# Binder edits against an HPt domain-containing protein from Amylibacter

The target is an HPt domain-containing protein from Amylibacter.

Target sequence: MIDWAQIQQLEQDVGTEDLAEVTEVFLEEVDQAIDALRGVASLPNSDMASALHFLKGSAANLGFVQFANLCSDGEQLANNGASDAVKLEEIIATYDQSKHQFISQASNHCGLDFK

Starting minibinder sequence: SAAKRARRLERKRRYLRKLLRRYRALAKKNGISELKAINLVLDVIPAFLSDEPPQEVARRVKAVASEHDNPLLRDFVYDFIDEAAAEDEAEEAA

All structures and effects on binding described here are computed, not measured in an experiment.

## 1. R13->K and R21->S

Both edits fall in the binder's first helix. R13 lies against target Q12 and D13, hydrogen-bonding to the Q12 backbone and forming a salt bridge with D13, while R21 pairs with target D18.

The variant is a poorer predicted binder than the starting design. K13 keeps the hydrogen bond and touches D13 without the salt bridge, and S21 makes no lasting contact. The lost charge pairing probably explains the decline.

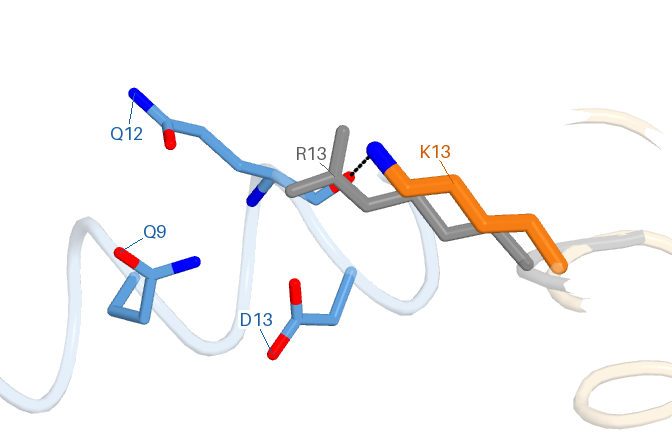
R13->K beside target Q9, Q12 and D13, with the old side chain in gray, the new one in orange and target residues in blue. The close-ups each come from a single predicted structure, whose polar contacts are dashed; the description keeps to bonds found in a majority of the models.

## 2. R13->K, R24->N and L42->H

R13->K returns with edits to R24, a first-helix partner of target E21, and L42, which rests against target L10 and N61 from the second helix.

This is a far poorer predicted binder, with no reliable placement on the target from which to read contacts. Removing a charge and putting a polar ring at a hydrophobic contact are both plausible costs.

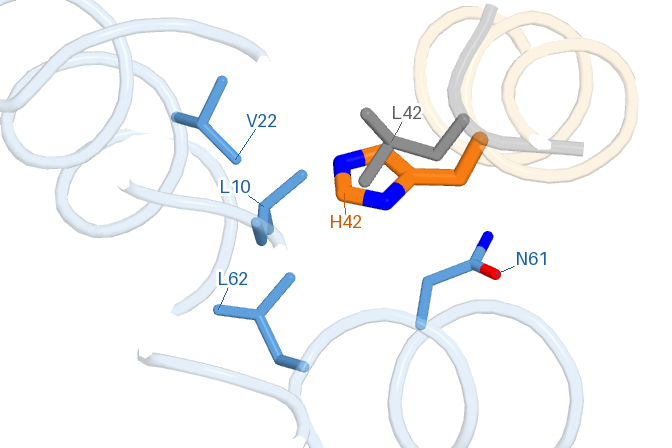
L42->H near target L10, V22, N61 and L62, with the variant overlaid on the earlier design's pose.

## 3. D43->E, I45->V and L49->K

In the binder's second helix, D43 hydrogen-bonds to target N61, I45 grazes L10, D13 and V14, and L49 leans on D13.

The result is a poorer predicted binder. E43 loses hold of N61, and V45 only brushes D13. K49 forms a salt bridge with D13, but binder R13 loses its own, so the lysine seems to replace an interaction instead of adding one.

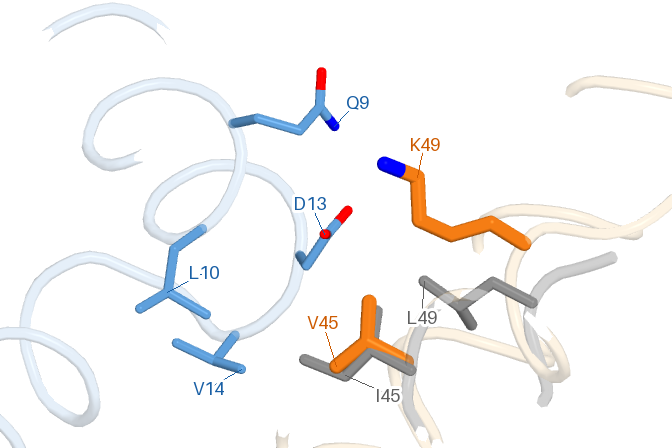
L49->K and I45->V with target Q9, L10, D13 and V14.

## 4. R21->S and L42->M

These edits alter the binder's arginine paired with target D18 and its leucine against target L10 and N61.

Again the variant is a poorer predicted binder. M42 keeps the leucine's partners, but neighboring D43 loses its hydrogen bond to N61, and S21 leaves D18 unpaired. Both variants with S21 fall behind, which suggests that this salt bridge is useful, although neither isolates it.

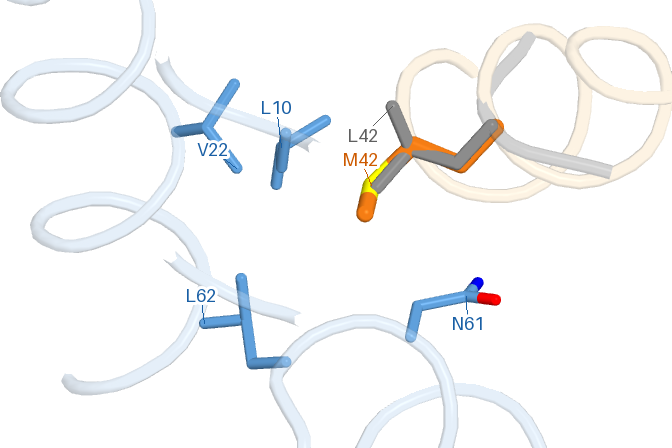
L42->M among target L10, V22, N61 and L62.

## 5. R17->L and E34->K

Binder R17, in the first helix, lies against target V14. E34, at the start of the second, hydrogen-bonds through its backbone to target E29.

Together the edits give a far poorer predicted binder. K34 keeps the backbone bond, while L17 leaves V14 and only skims D18. Arginine may suit this acidic neighborhood better than leucine, but the contacts do not fully explain so large a drop.

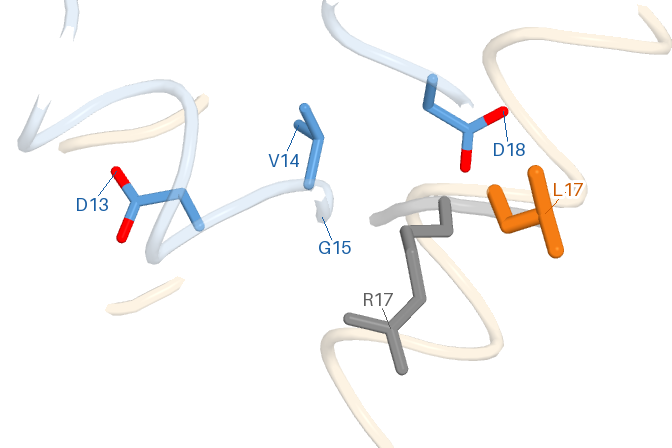
R17->L near target D13, V14, G15 and D18.

## 6. L20->F and L42->A

L20, in the binder's first helix, nestles among target V14, D18 and V22. L42 covers target L10 and N61.

The variant is a much poorer predicted binder. F20 touches only V14, A42 touches only N61, and binder D43 loses its bond to N61. The rigid ring probably fits badly while the alanine falls short, leaving the hydrophobic V22 and L10 less well covered.

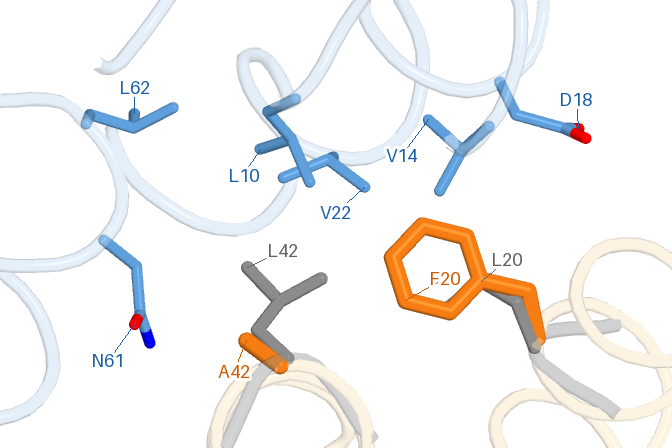
L20->F and L42->A with target L10, V14, D18, V22, N61 and L62.

## 7. S33->D and L35->A

Binder S33, in the loop before the second helix, hydrogen-bonds to target E29. L35 sits among target F26, E29, F54 and S58, and its backbone also bonds to E29.

This pair makes a far poorer predicted binder. D33 brings a negative charge close to E29, and A35 loses F26, S58 and the backbone bond. Repulsion and an underfilled aromatic pocket probably both contribute.

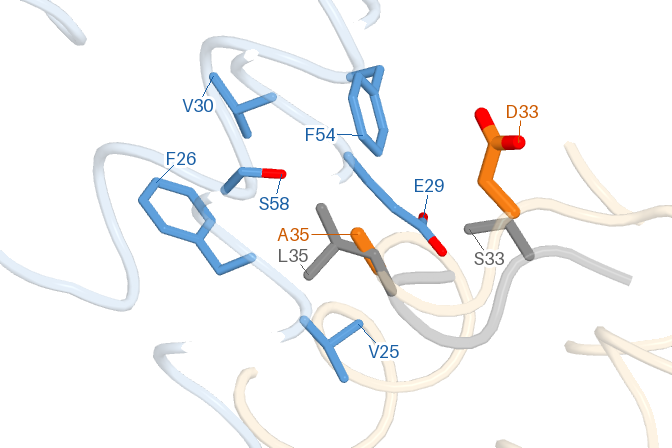
L35->A and S33->D beside target V25, F26, E29, F54 and S58.

## 8. L35->N and L42->Y

Both edited leucines lie in the binder's second helix, L35 by target F26 and F54, and L42 by target L10 and N61.

The variant is a far poorer predicted binder, and its position on the target is uncertain. Asparagine's polar amide is likely to be costly to bury between phenylalanines, and tyrosine may be too bulky at 42.

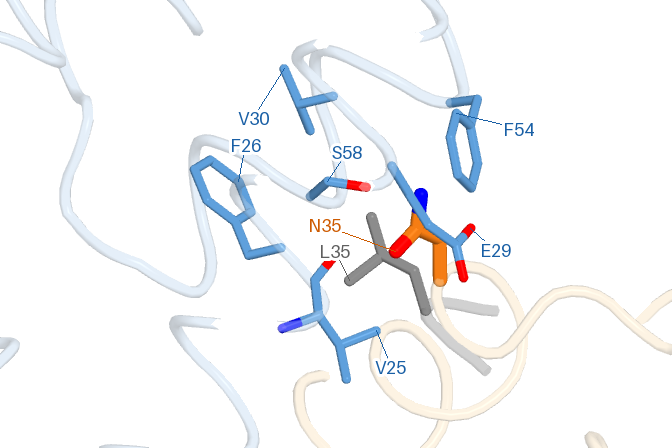
L35->N near target F26, E29, F54 and S58, with the variant superimposed on the earlier design's pose.

## 9. K12->R and K36->R

Binder K12, in the first helix, has no regular contact with the target. K36, in the second, lies against target F54.

This variant is a better predicted binder and becomes the running best, so both edits carry forward. R12 still makes no lasting contact, and R36 still touches F54. Arginine's flat, charged end may sit better on the aromatic ring, but the unchanged partners leave the gain unexplained.

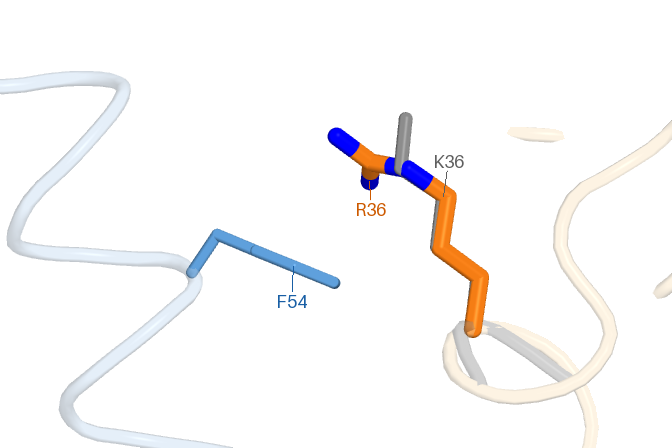
K36->R next to target F54.

## 10. I45->H, R59->A and F80->Y

Binder I45 only grazes target L10 and D13. R59 and F80, in the third and fourth helices, have no consistent target partners.

The variant is a poorer predicted binder than the running best. H45 is as marginal as the isoleucine, A59 and Y80 stay out of contact, and binder E34 loses a contact with target V25. An indirect effect on the binder's fold is possible, though the cause is unclear.

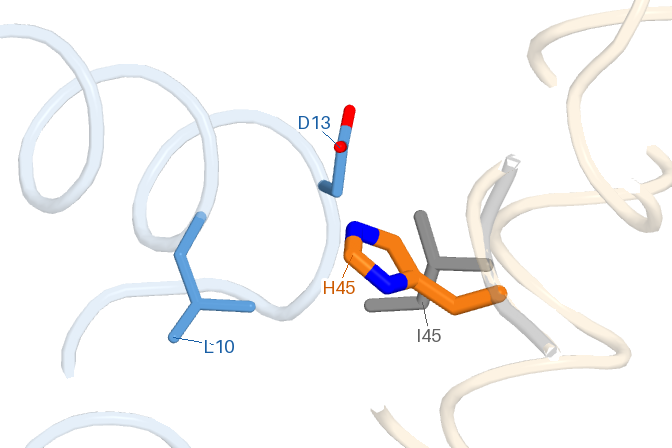
I45->H near target L10 and D13.

## 11. R13->L, S33->K and D43->H

These edits span the binder's polar contacts: R13 with target Q12 and D13, S33 with E29, and D43 with N61.

What results is a far poorer predicted binder with no dependable bound arrangement. Leucine's side chain can make neither the hydrogen bond nor the salt bridge of R13, a likely cost, but the other edits may share the responsibility.

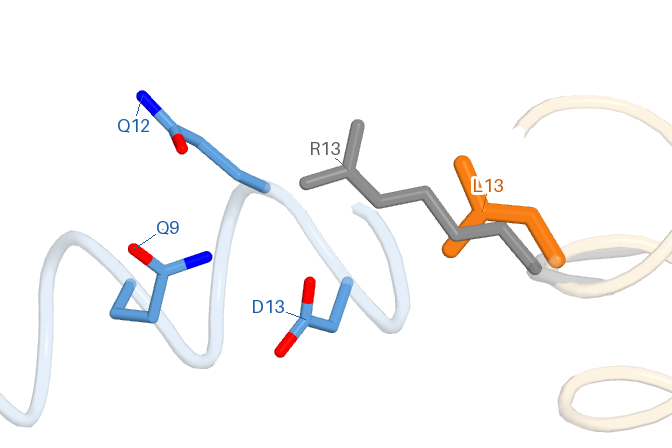
R13->L beside target Q9, Q12 and D13, with the variant laid over the earlier design's pose.

## 12. K18->E and L35->M

K18, in the binder's first helix, makes no sustained target contact, whereas L35 occupies the pocket formed by target F26, E29, F54 and S58.

The variant is about as good a predicted binder as the running best, and neither edit is kept. E18 stays clear of the target. M35 retains all the leucine's contacts and reaches V25 as well. The pocket appears to accept a flexible hydrophobic chain, with no net gain in this pairing.

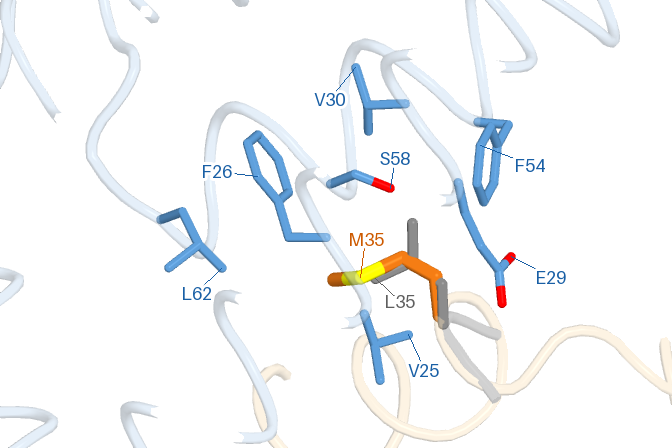
L35->M among target V25, F26, E29, F54 and S58.

## 13. Y23->L, L35->M and I45->K

The edit at the F26 and F54 pocket now comes with edits to binder Y23, a first-helix residue without a steady target partner, and I45, which brushes target L10 and D13.

The combination is a better predicted binder, and all three edits enter the running best. L23 stays out of contact, M35 again reaches V25, and K45 forms a salt bridge with D13 while binder R13 keeps its own. Binder L16 loses D13 and V14, and N39 no longer rests against S58. The added salt bridge is a plausible source of the gain, but no variant tests it alone.

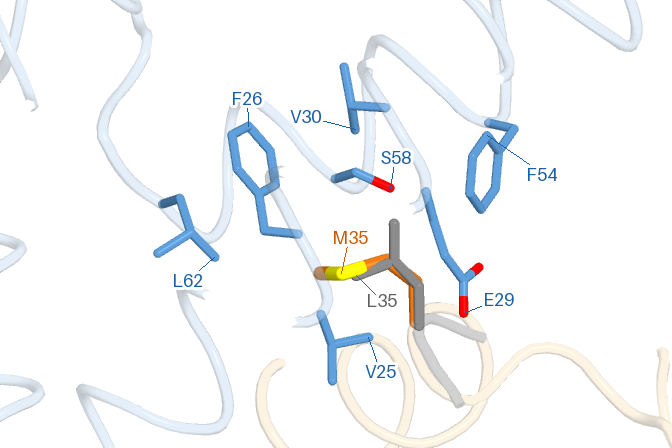
L35->M in this variant, with target V25, F26, E29, F54 and S58.

## 14. L20->E and L49->F

Binder L20 sits among target V14, D18 and V22, and L49 rests on target D13.

Here the variant is a far poorer predicted binder. E20 loses V22 and puts like charge beside D18. F49 makes no lasting contact, and binder R13 loses its close fit against Q12 and D13, including the salt bridge. Binder R24 and I38 gain contacts with V22 and F26 respectively, but these apparently cannot offset the repulsion and the losses around D13.

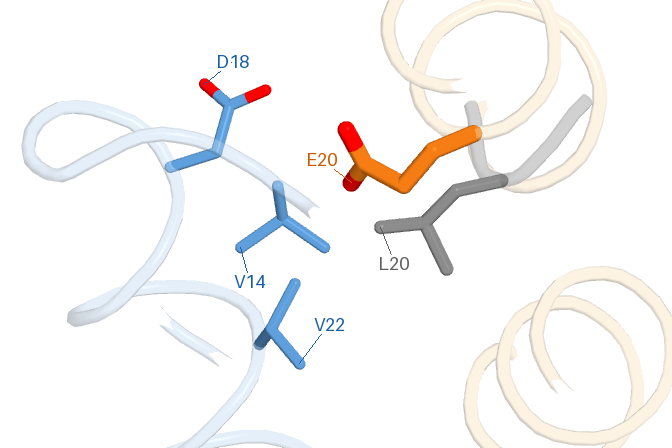
L20->E with target V14, D18 and V22.

## 15. L20->P and D43->S

L20 meets target V14, D18 and V22 from within the binder's first helix. D43 only grazes target N61 in the running best.

The variant is a much poorer predicted binder and cannot be placed on the target with confidence. Proline lacks a backbone hydrogen-bond donor and tends to kink helices, making it the likelier cause.

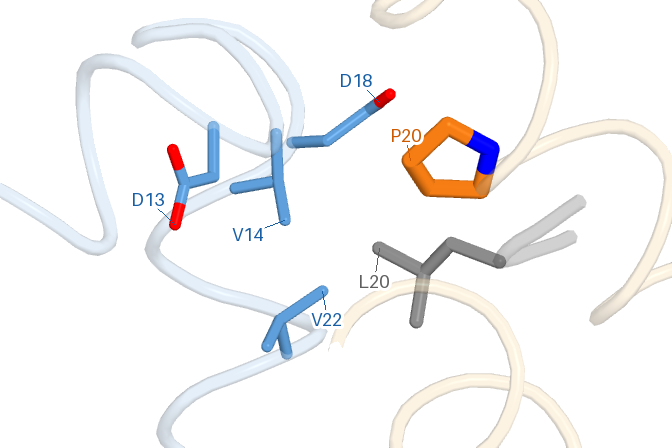
L20->P near target D13, V14, D18 and V22.

## 16. R17->S, M35->E and K45->R

Binder R17 touches target V14, M35 fills the pocket by F26 and F54, and K45 pairs with D13.

These edits yield a far poorer predicted binder. S17 trades V14 for a hydrogen bond to D18, and R45 keeps the salt bridge and touches L10. E35 loses V25, S58 and the backbone bond to E29. Binder S33 and E34 also lose their bonds to E29, and R36 leaves F54, although I38 and N39 gain F26 and R21 settles against D18. An acid in a hydrophobic pocket beside E29 probably unsettles this end of the interface.

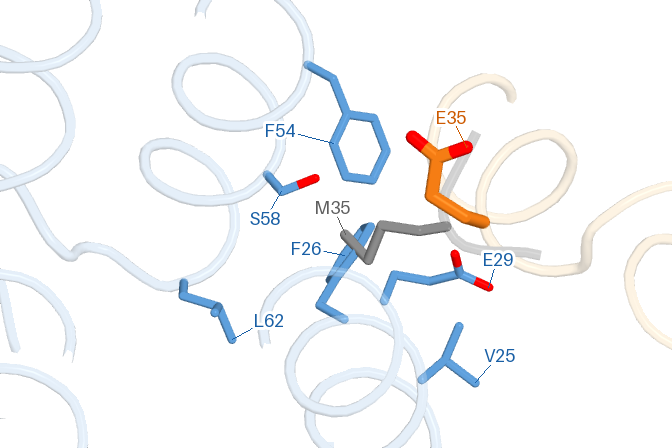
M35->E among target V25, F26, E29, F54 and S58.

## 17. K45->R and P71->A

Binder K45 forms a salt bridge with target D13, while P71, in the fourth helix, has no regular target contact.

As a predicted binder, the variant is about level with the running best, which stays unchanged. R45 keeps the salt bridge and reaches L10, binder D43 regains its hydrogen bond to N61, and A71 makes no lasting contact. Either basic residue seems to serve at 45, suggesting that the previous variant's drop arises from its other edits.

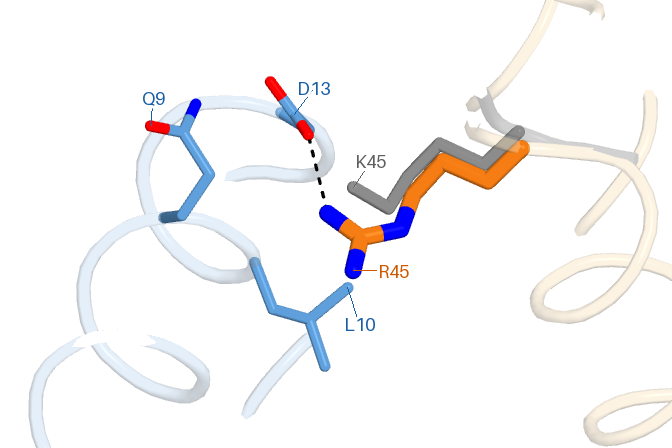
K45->R beside target Q9, L10 and D13.

## What the target wants from a binder

The best design is variant 13, carrying K12->R, Y23->L, L35->M, K36->R and I45->K. It is a far better predicted binder than the starting design, and its interface is modelled with confidence.

Final sequence: SAAKRARRLERRRRYLRKLLRRLRALAKKNGISEMRAINLVLDVKPAFLSDEPPQEVARRVKAVASEHDNPLLRDFVYDFIDEAAAEDEAEEAA

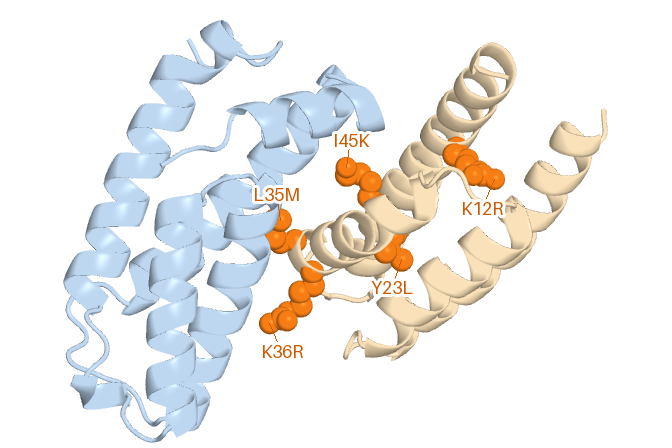
The whole final complex, with the target in pale blue, the binder in pale orange and side chains that differ from the start as orange spheres.

The predictions favor hydrophobic, nonaromatic side chains along the binder's first two helices: L20 against target V14 and V22, methionine or leucine at 35 against F26 and F54, and L42 against L10. Binder I38, against V22 and V25, and N39, hydrogen-bonded to S58 and N61, complete this surface but are never varied.

Around it, they favor positive charge facing the target's acids. Binder R13 and a lysine or arginine at 45 pair with D13, R21 with D18, and R24 with E21. R17 lies against target V14 and R36 against F54, while the small, neutral S33 and the backbone at 34 and 35 hold target E29.

Since every variant combines edits, the warnings are inferences. The predictions argue against acids at binder positions 20, 33 and 35, alanine at 35 or 42, a polar residue at 35, rings at 20 or 42, proline at 20, and giving up the first helix's target-facing arginines. A new salt bridge appears most useful when the existing ones survive alongside it.